# Shaping a minibinder for a predicted flavoprotein

The target is a predicted flavoprotein from Gammaproteobacteria, or possibly one domain of it.

Target sequence: MNILFFNGSLRDDSQTDAIIRYFSSLLGNDARQAYWSLRDNPLPFMDPEVYGCEIEHHPNENVRRFVGEIQKSDVIFMACPTYHGTISGAFKNALDHLQKGIFSGKSVIVASTGGGIRSSTQTCDAIRAVVRALGANCLIEHIASGGPDFTQLDGRTELTEPGVQLRCQAAFDELRLAY

Starting binder: MSIMEQLEALLELARRLKRKGSKHPKFVAAAERFAERYQKLLREGRARVTPAMVETLERFMARAQRIEKDEEAEADS

Structure prediction before any mutation:
């Protein structure tokens, strides 16, 4: 199983990264894990003049690499901060580079951070809508979270709320039924 | 020591730090919440003991113990 973790945050020491690390810790050594950080590997604004071209011909190396990592993956875990009650602009821009069918035959898991529980749930739902428009469905279990769900431990933000950890476990269990 | 006993120990330590007015109130509240809520989930059969949970518990305990030690030393000065 090849899993890509897509961290949609532009923050250092992000809550999205903490969710990703927690979910990653549930995986055994048998999973091949890749990580894409929008902070460390930014993507240009989607250019409609090149949208739809073969990815090998895209002028930007990070766009080619980002799409390539998705293509190699069996599972995509997406974590996005909540900005103004929905997905961030940077996260949506990353998905704007993708063509319909990119998620065919793949499992997609969605997570969100920030805001109140209502807003973070809305963010997960917004991601699901984009994935559906790209021709796929997300797992039933998603991970919505907010600020109190995280604690600084050993100089790093960690997911520590048991209810949210349980949601990560539930998404992992749903994934294991497919694999 | 069983996981339930470890969670109880963390809960007791967190509550003790809270009563003493620890300089780390956000951490203490988080430790108390973690211990209390995970115990409840385990008793209700809604969660299970996992390596990830055990790691989280151990990290909370280690930091709580360090805080207690440091704050006892300050009180003795």
């Amino acid at each position: 199983m090849n899993i890509l973790f897509f961290n949609g945050s532009l923050r250092d020491d992000s809550q999205t990264d903490a969710i990703i690390r927690y979910f990653s810790s549930l995986l055994g050594n048998d999973a091949r894990q890749a990580y894409w950080s929008l902070r460390d590997n930014p993507l240009p604004f989607m250019d409609p003049e090149v949208y739809g071209c073969e990815i090998e011909h895209h002028p930007n190396e990070n766009v080619r690499r980002f799409v390539g990592e998705i293509q190699k993956s069996d599972v995509i875990f997406m974590a996005c901060p909540t900005y103004h009650g929905t997905i961030s602009g940077a996260f949506k821009n990353a998905l704007d580079h993708l063509q319909k069918g990119i998620f065919s035959g793949k499992s997609v898991i969605v997570a969100s951070t920030g805001g109140g529980i209502r807003s973070s749930t809305q963010t997960c739902d917004a991601i699901r809508a984009v994935v559906r428009a790209l021709g796929a469905n997300c797992l039933i279990e998603h991970i919505a979270s907010g600020g109190p769900d995280f604690t600084q431990l050993d100089g790093r933000t960690e997911l520590t709320e048991p209810g949210v950890q349980l949601r990560c476990q539930a998404a992992f269990d749903e994934l294991r039924l497919a694999y | 020591m069983s996981i339930m006993e470890q969670l109880e120990a963390l809960l007791e330590l967190a509550r003790r730090l809270k009563r003493k007015g620890s300089k780390h109130p956000k951490f203490v509240a988080a430790a108390e919440r973690f211990a209390e809520r995970y115990q409840k989930l385990l008793r209700e059969g809604r969660a299970r003991v996992t390596p990830a949970m055990v790691e989280t518990l151990e990290r909370f305990m280690a930091r709580a113990q360090r805080i207690e030690k440091d704050e006892e030393a300050e009180a003795d000065s």

All structures and binding outcomes described here are computed, not measured.

## The target's strand and the nearby Pro162

What does Phe27Val do in the binder's second helix, where the phenylalanine rests against target Leu153? It is predicted to boost binding, and this variant becomes the template for further replacements. Val27 meets target Thr151 instead. Binder Leu41 and Ala47 gain contact with target Leu166, while binder Arg63 trades a hydrogen bond to the target's Gln152 backbone for contact with Leu153. The smaller side chain may let the helices settle more comfortably.

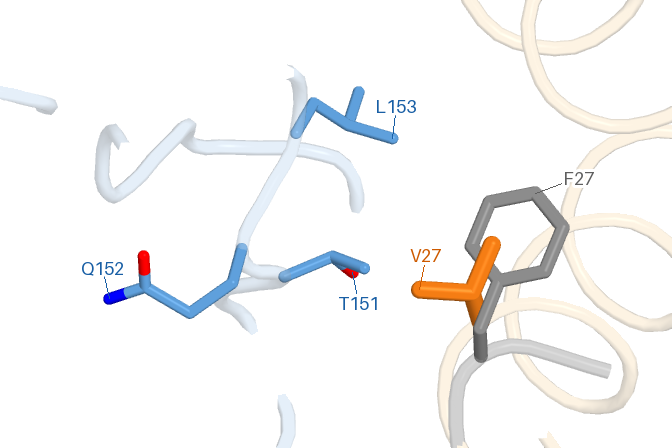
Phe27Val beside Thr151, Gln152 and Leu153, with the old side chain gray, the new one orange and target residues blue. Dashes in these pictures mark polar contacts in a single prediction; the text counts only contacts that most of the models share.

What happens with Arg37His, Arg59His and Arg66Gln together? Binder Arg37 forms a salt bridge with target Glu161, Arg59 with target Asp154 and Glu158, and Arg66 with Asp154. Predicted binding diminishes sharply, and the template stays. The binder sits differently, with His37 hydrogen-bonding to target Ser24, His59 against target Asp40 and Gln66 lacking a steady partner. Removing these charge pairs at once may unmoor it.

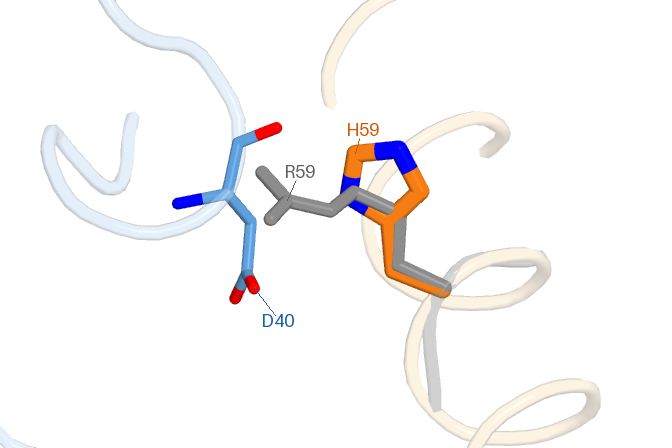
Arg59His near target Asp40, with the template laid onto the variant's pose.

How do Phe34Arg, Arg37Gln and Ala52Val fare? Binder Phe34 and Arg37 both lean on target Pro162, and Ala52 lies against target Tyr22. The combination is predicted to diminish binding greatly. The binder cannot be placed reliably, so there are no contacts to show which replacement is responsible.

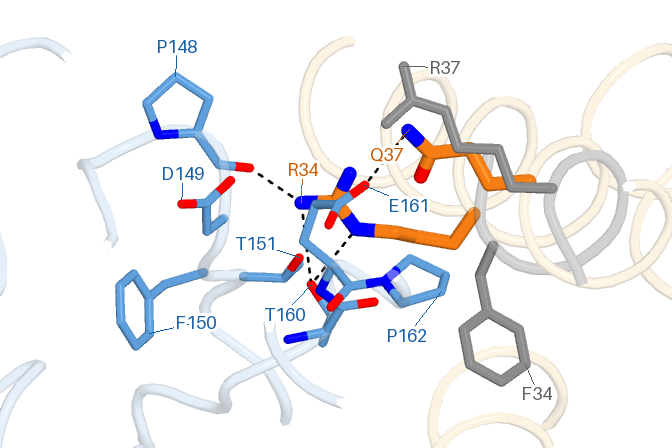
Phe34Arg and Arg37Gln, with target residues including Thr151, Glu161 and Pro162.

What about Phe60Ser in the binder's third helix, where the ring touches target Thr151, Leu153 and Thr160? Predicted binding diminishes steeply, and no dependable arrangement of the complex emerges. Serine is probably too small and polar to cover the leucine and the threonine methyl groups of this patch.

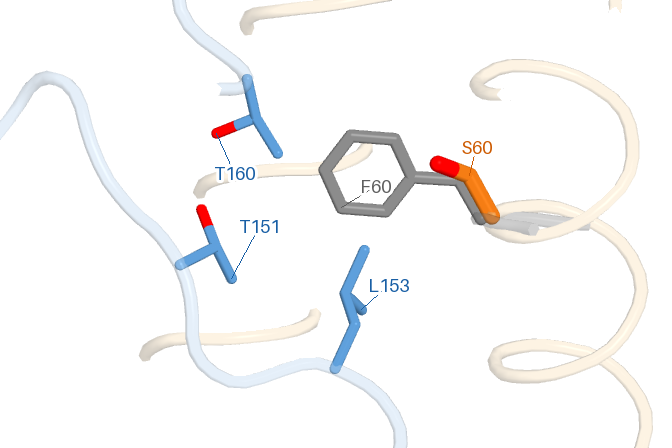
Phe60Ser laid onto the template's pose, beside target Thr151, Leu153 and Thr160.

## The target's helices at Tyr22 and Gln165

Binder Ala52 offers target Tyr22 a methyl group, so what follows from Ala52Arg? This variant is predicted to diminish binding. Arg52 still touches Tyr22 and adds packing and a hydrogen bond with target Ser25, but binder Arg48 loses its salt bridge to target Asp173. Accommodating the long side chain may cost more elsewhere than it earns locally.

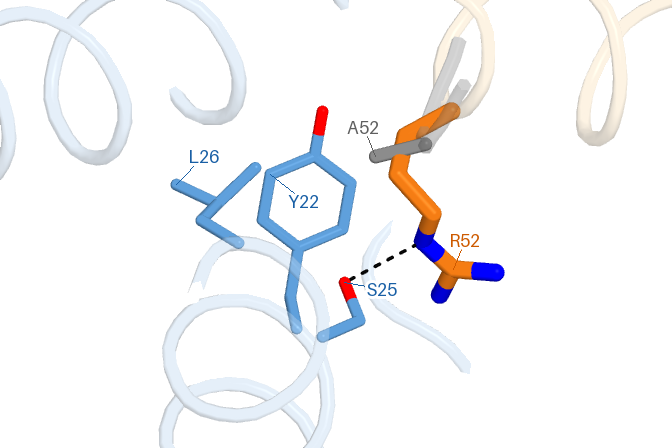
Ala52Arg with target Tyr22, Ser25 and Leu26.

And Ala52Phe, which puts a ring where that alanine meets target Tyr22? Here predicted binding diminishes greatly. Phe52 touches target Tyr22 and Ser25, but binder Thr56 loses its hydrogen bond to target Gln165, and binder Arg63 leaves target Leu153. Like arginine, phenylalanine may be bulky enough to shift the third helix.

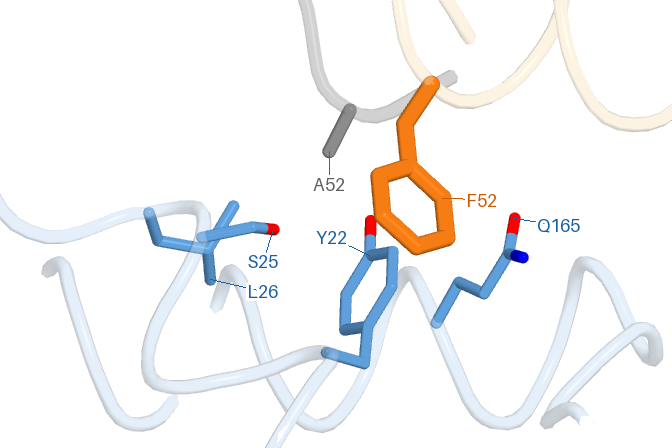
Ala52Phe with target Tyr22, Ser25, Leu26 and Gln165.

What does Tyr38Arg do, given that the binder's tyrosine lies against target Pro162? It is predicted to diminish binding severely. Arg38 still touches the proline and hydrogen-bonds to target Gln165, so the contacts alone do not explain the drop. Aromatic rings often stack well on proline, and a flexible, charged chain may be a poor substitute.

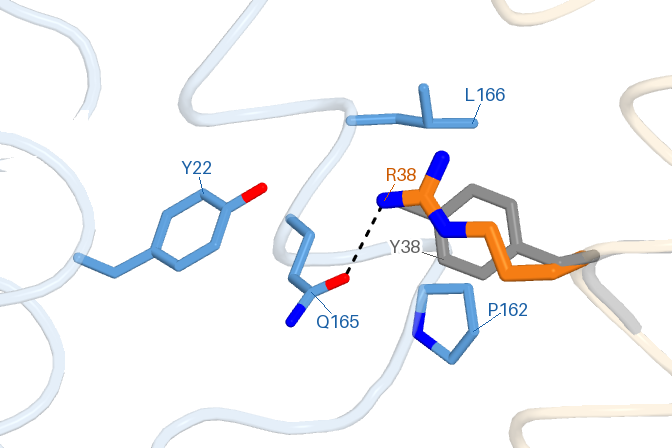
Tyr38Arg among target Tyr22, Pro162, Gln165 and Leu166.

## Along the binder's third helix

How does Phe60Leu fare where the binder's ring spans target Thr151, Leu153 and Thr160? The replacement is predicted to boost binding and joins Val27 in the template. Leu60 packs only against Leu153 in this variant, so broader contact is not the explanation. Taken with the serine result, this suggests that the site needs a sizeable hydrophobic group and that leucine fits more easily than a rigid ring.

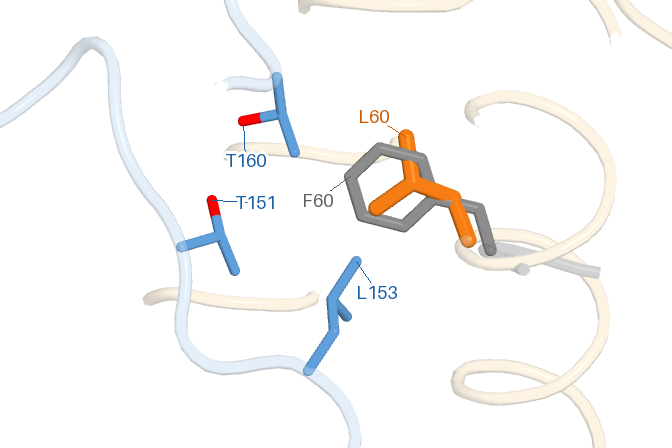
Phe60Leu beside target Thr151, Leu153 and Thr160.

What comes of combining Phe34Val, Ala52Leu and Met53Leu? Binder Phe34 touches target Pro162, Ala52 touches target Tyr22, and Met53 just grazes target Tyr22 and Gln165. Predicted binding is greatly diminished, and the binder's position becomes uncertain. Crowding at position 52 would match the earlier variants, but the other replacements may also contribute.

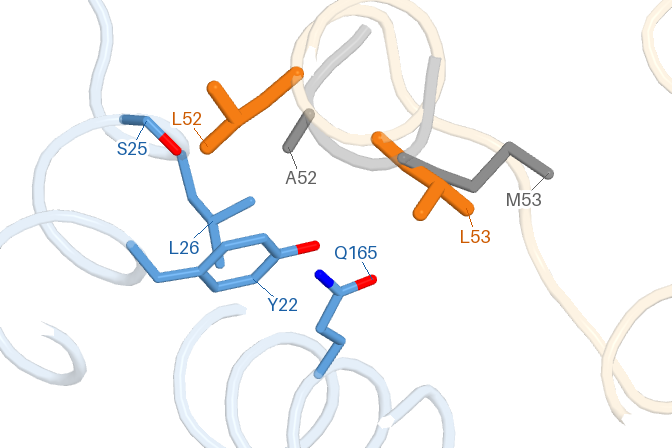
Ala52Leu and Met53Leu laid onto the template's pose, near target Tyr22, Ser25, Leu26 and Gln165.

What is the effect of Asp70Glu, at a binder residue with no steady partner on the target? Predicted binding is essentially unchanged, and the template keeps Asp70. Glu70 finds no lasting contact either, so a longer side chain of the same charge probably alters little that the target encounters.

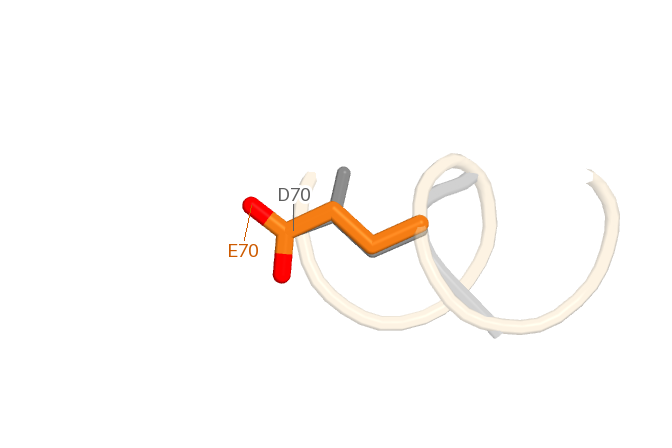
Asp70Glu, with no target residue close enough to be drawn.

## Across the face from Thr151 to Tyr22

How does the binder respond to Ala30Ser, Phe34Ile and Arg37Phe? Its Ala30 rests on target Thr151, Phe34 and Arg37 meet target Pro162, and Arg37 also pairs with target Glu161. The set is predicted to diminish binding sharply, leaving no trustworthy placement. Changes in shape and polarity along the second helix may spoil its fit, though their effects cannot be separated.

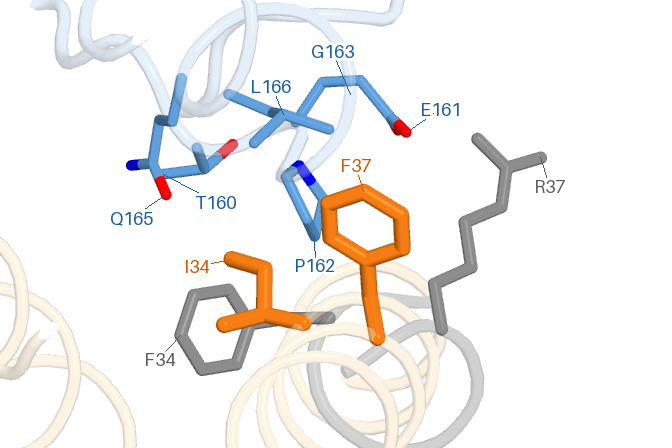
Arg37Phe and Phe34Ile, with target residues including Glu161, Pro162 and Leu166.

What if three binder alanines grow, through Ala30Leu, Ala47Leu and Ala52Val? In the template they touch target Thr151, Leu166 and Tyr22, respectively. Predicted binding diminishes greatly, and how the partners would meet is unclear. An alanine at an interface can mark a spot with little spare room, which may be true of one or more of these.

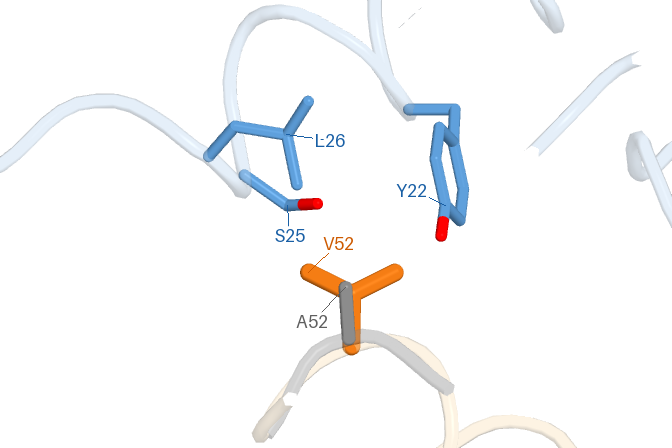
Ala52Val laid onto the template's pose, near target Tyr22, Ser25 and Leu26.

What does Met53Val do alone, when the binder's methionine only brushes target Tyr22 and Gln165? It is predicted to diminish binding steeply. Val53 brushes the same residues, but the hydrogen bond that binder Tyr38 makes to Gln165 in the current template disappears. Methionine may help position its neighbours, and valine, branched close to the backbone, is also less suited to a helix.

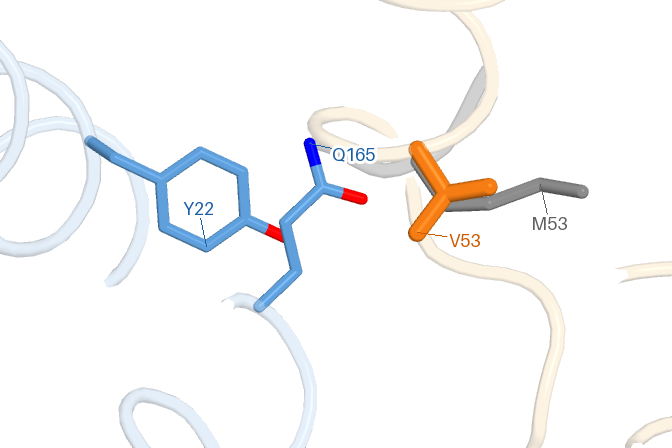
Met53Val near target Tyr22 and Gln165.

## Around target Glu161, Pro162 and Gln165

Binder Tyr38 lies on target Pro162 and hydrogen-bonds to target Gln165, so what happens with Tyr38Phe? Predicted binding diminishes. The ring stays on Pro162, which binder Met53 now touches too, but the hydrogen bond is gone, as is a salt bridge between binder Arg33 and target Glu161. Together with the arginine variant, this suggests that both the ring and its hydroxyl matter.

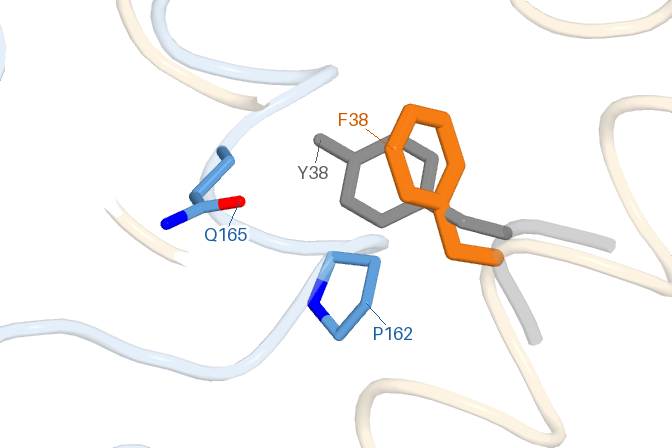
Tyr38Phe beside target Pro162 and Gln165.

How does Arg37Lys compare, where the binder's arginine touches target Pro162 and forms a salt bridge with target Glu161? The replacement is predicted to diminish binding. Lys37 keeps the same packing and salt bridge, so the contacts offer no explanation. Positive charge alone does not seem to decide what suits this position.

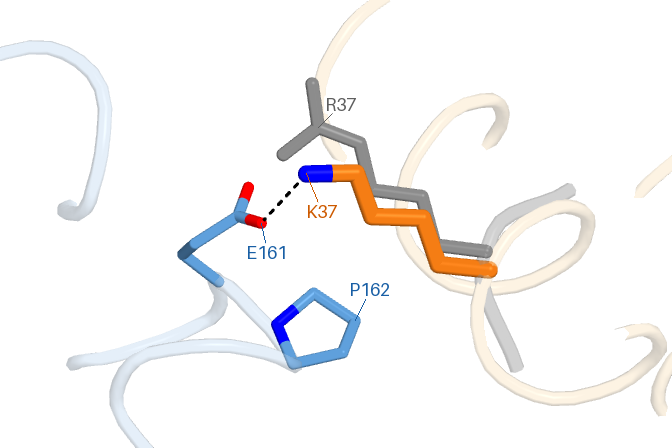
Arg37Lys beside target Glu161 and Pro162.

What results from Arg37Glu, Arg63Ser and Asp76Ala together? Binder Arg37 pairs with target Glu161 and touches Pro162, Arg63 leans on target Leu153, and Asp76 has no steady target contact. This variant is predicted to boost binding and becomes the template. Glu37 keeps the Pro162 contact without the salt bridge, Ser63 only skims Leu153, and Ala76 remains unengaged.

Elsewhere, binder Val27 gains target Leu153, and binder Ala52 gains target Ser25 and Leu26. Binder Phe34, Ala47 and Arg59 lose their links to target Pro162, Leu166 and Asp154, respectively. The binder may be settling into a better overall fit, but no single replacement can take the credit.

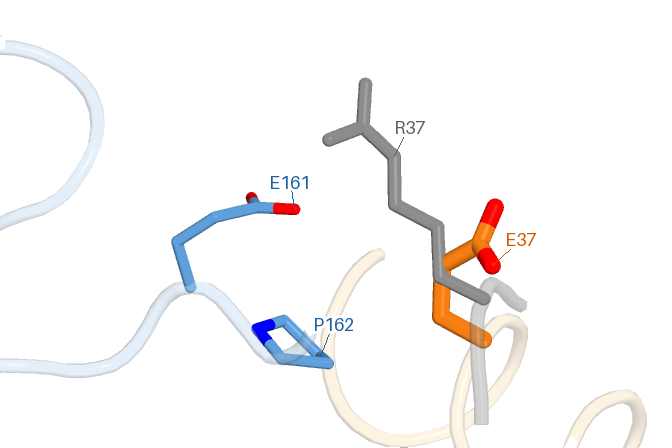
Arg37Glu beside target Glu161 and Pro162.

## The whole interface

The best design in the series carries Phe27Val, Arg37Glu, Phe60Leu, Arg63Ser and Asp76Ala. Together they are predicted to boost binding greatly over the start, with a confidently modelled interface.

Final binder: MSIMEQLEALLELARRLKRKGSKHPKVVAAAERFAEEYQKLLREGRARVTPAMVETLERLMASAQRIEKDEEAEAAS

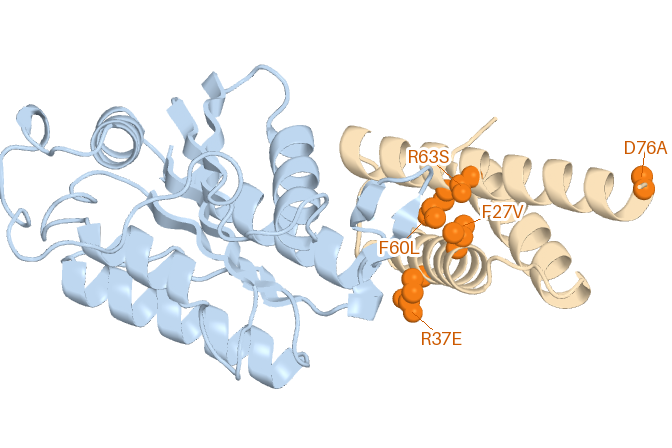
The final complex, with the target pale blue, the binder pale orange and side chains that differ from the start as orange spheres.

Against the target's Thr151, Leu153 and Thr160, the predictions favor compact hydrophobic side chains: valine at binder position 27 and leucine at 60, alongside Ala30. Phenylalanine does less well at both positions, and serine at 60 does far worse. Facing target Tyr22, Ser25 and Leu26, they favor a small alanine at 52. At target Pro162 and Gln165, they favor tyrosine at 38, with methionine nearby at 53.

Polar contacts complete the modelled interface. Binder Arg33, Arg48 and Arg59 pair with target Glu161, Asp173 and Glu158, while binder Glu55 and Thr56 hydrogen-bond to target Ser25 and Gln165, though none of these binder residues is varied alone. Position 37 need not be positive, at least when glutamate comes with Ser63 and Ala76.

The predictions argue against bulk at 52, losing the ring or hydroxyl at 38, valine at 53, and removing the arginines at 37, 59 and 66 together. Keeping Phe34 is also prudent, since every variant that replaces it fares far worse, although always in company with other replacements.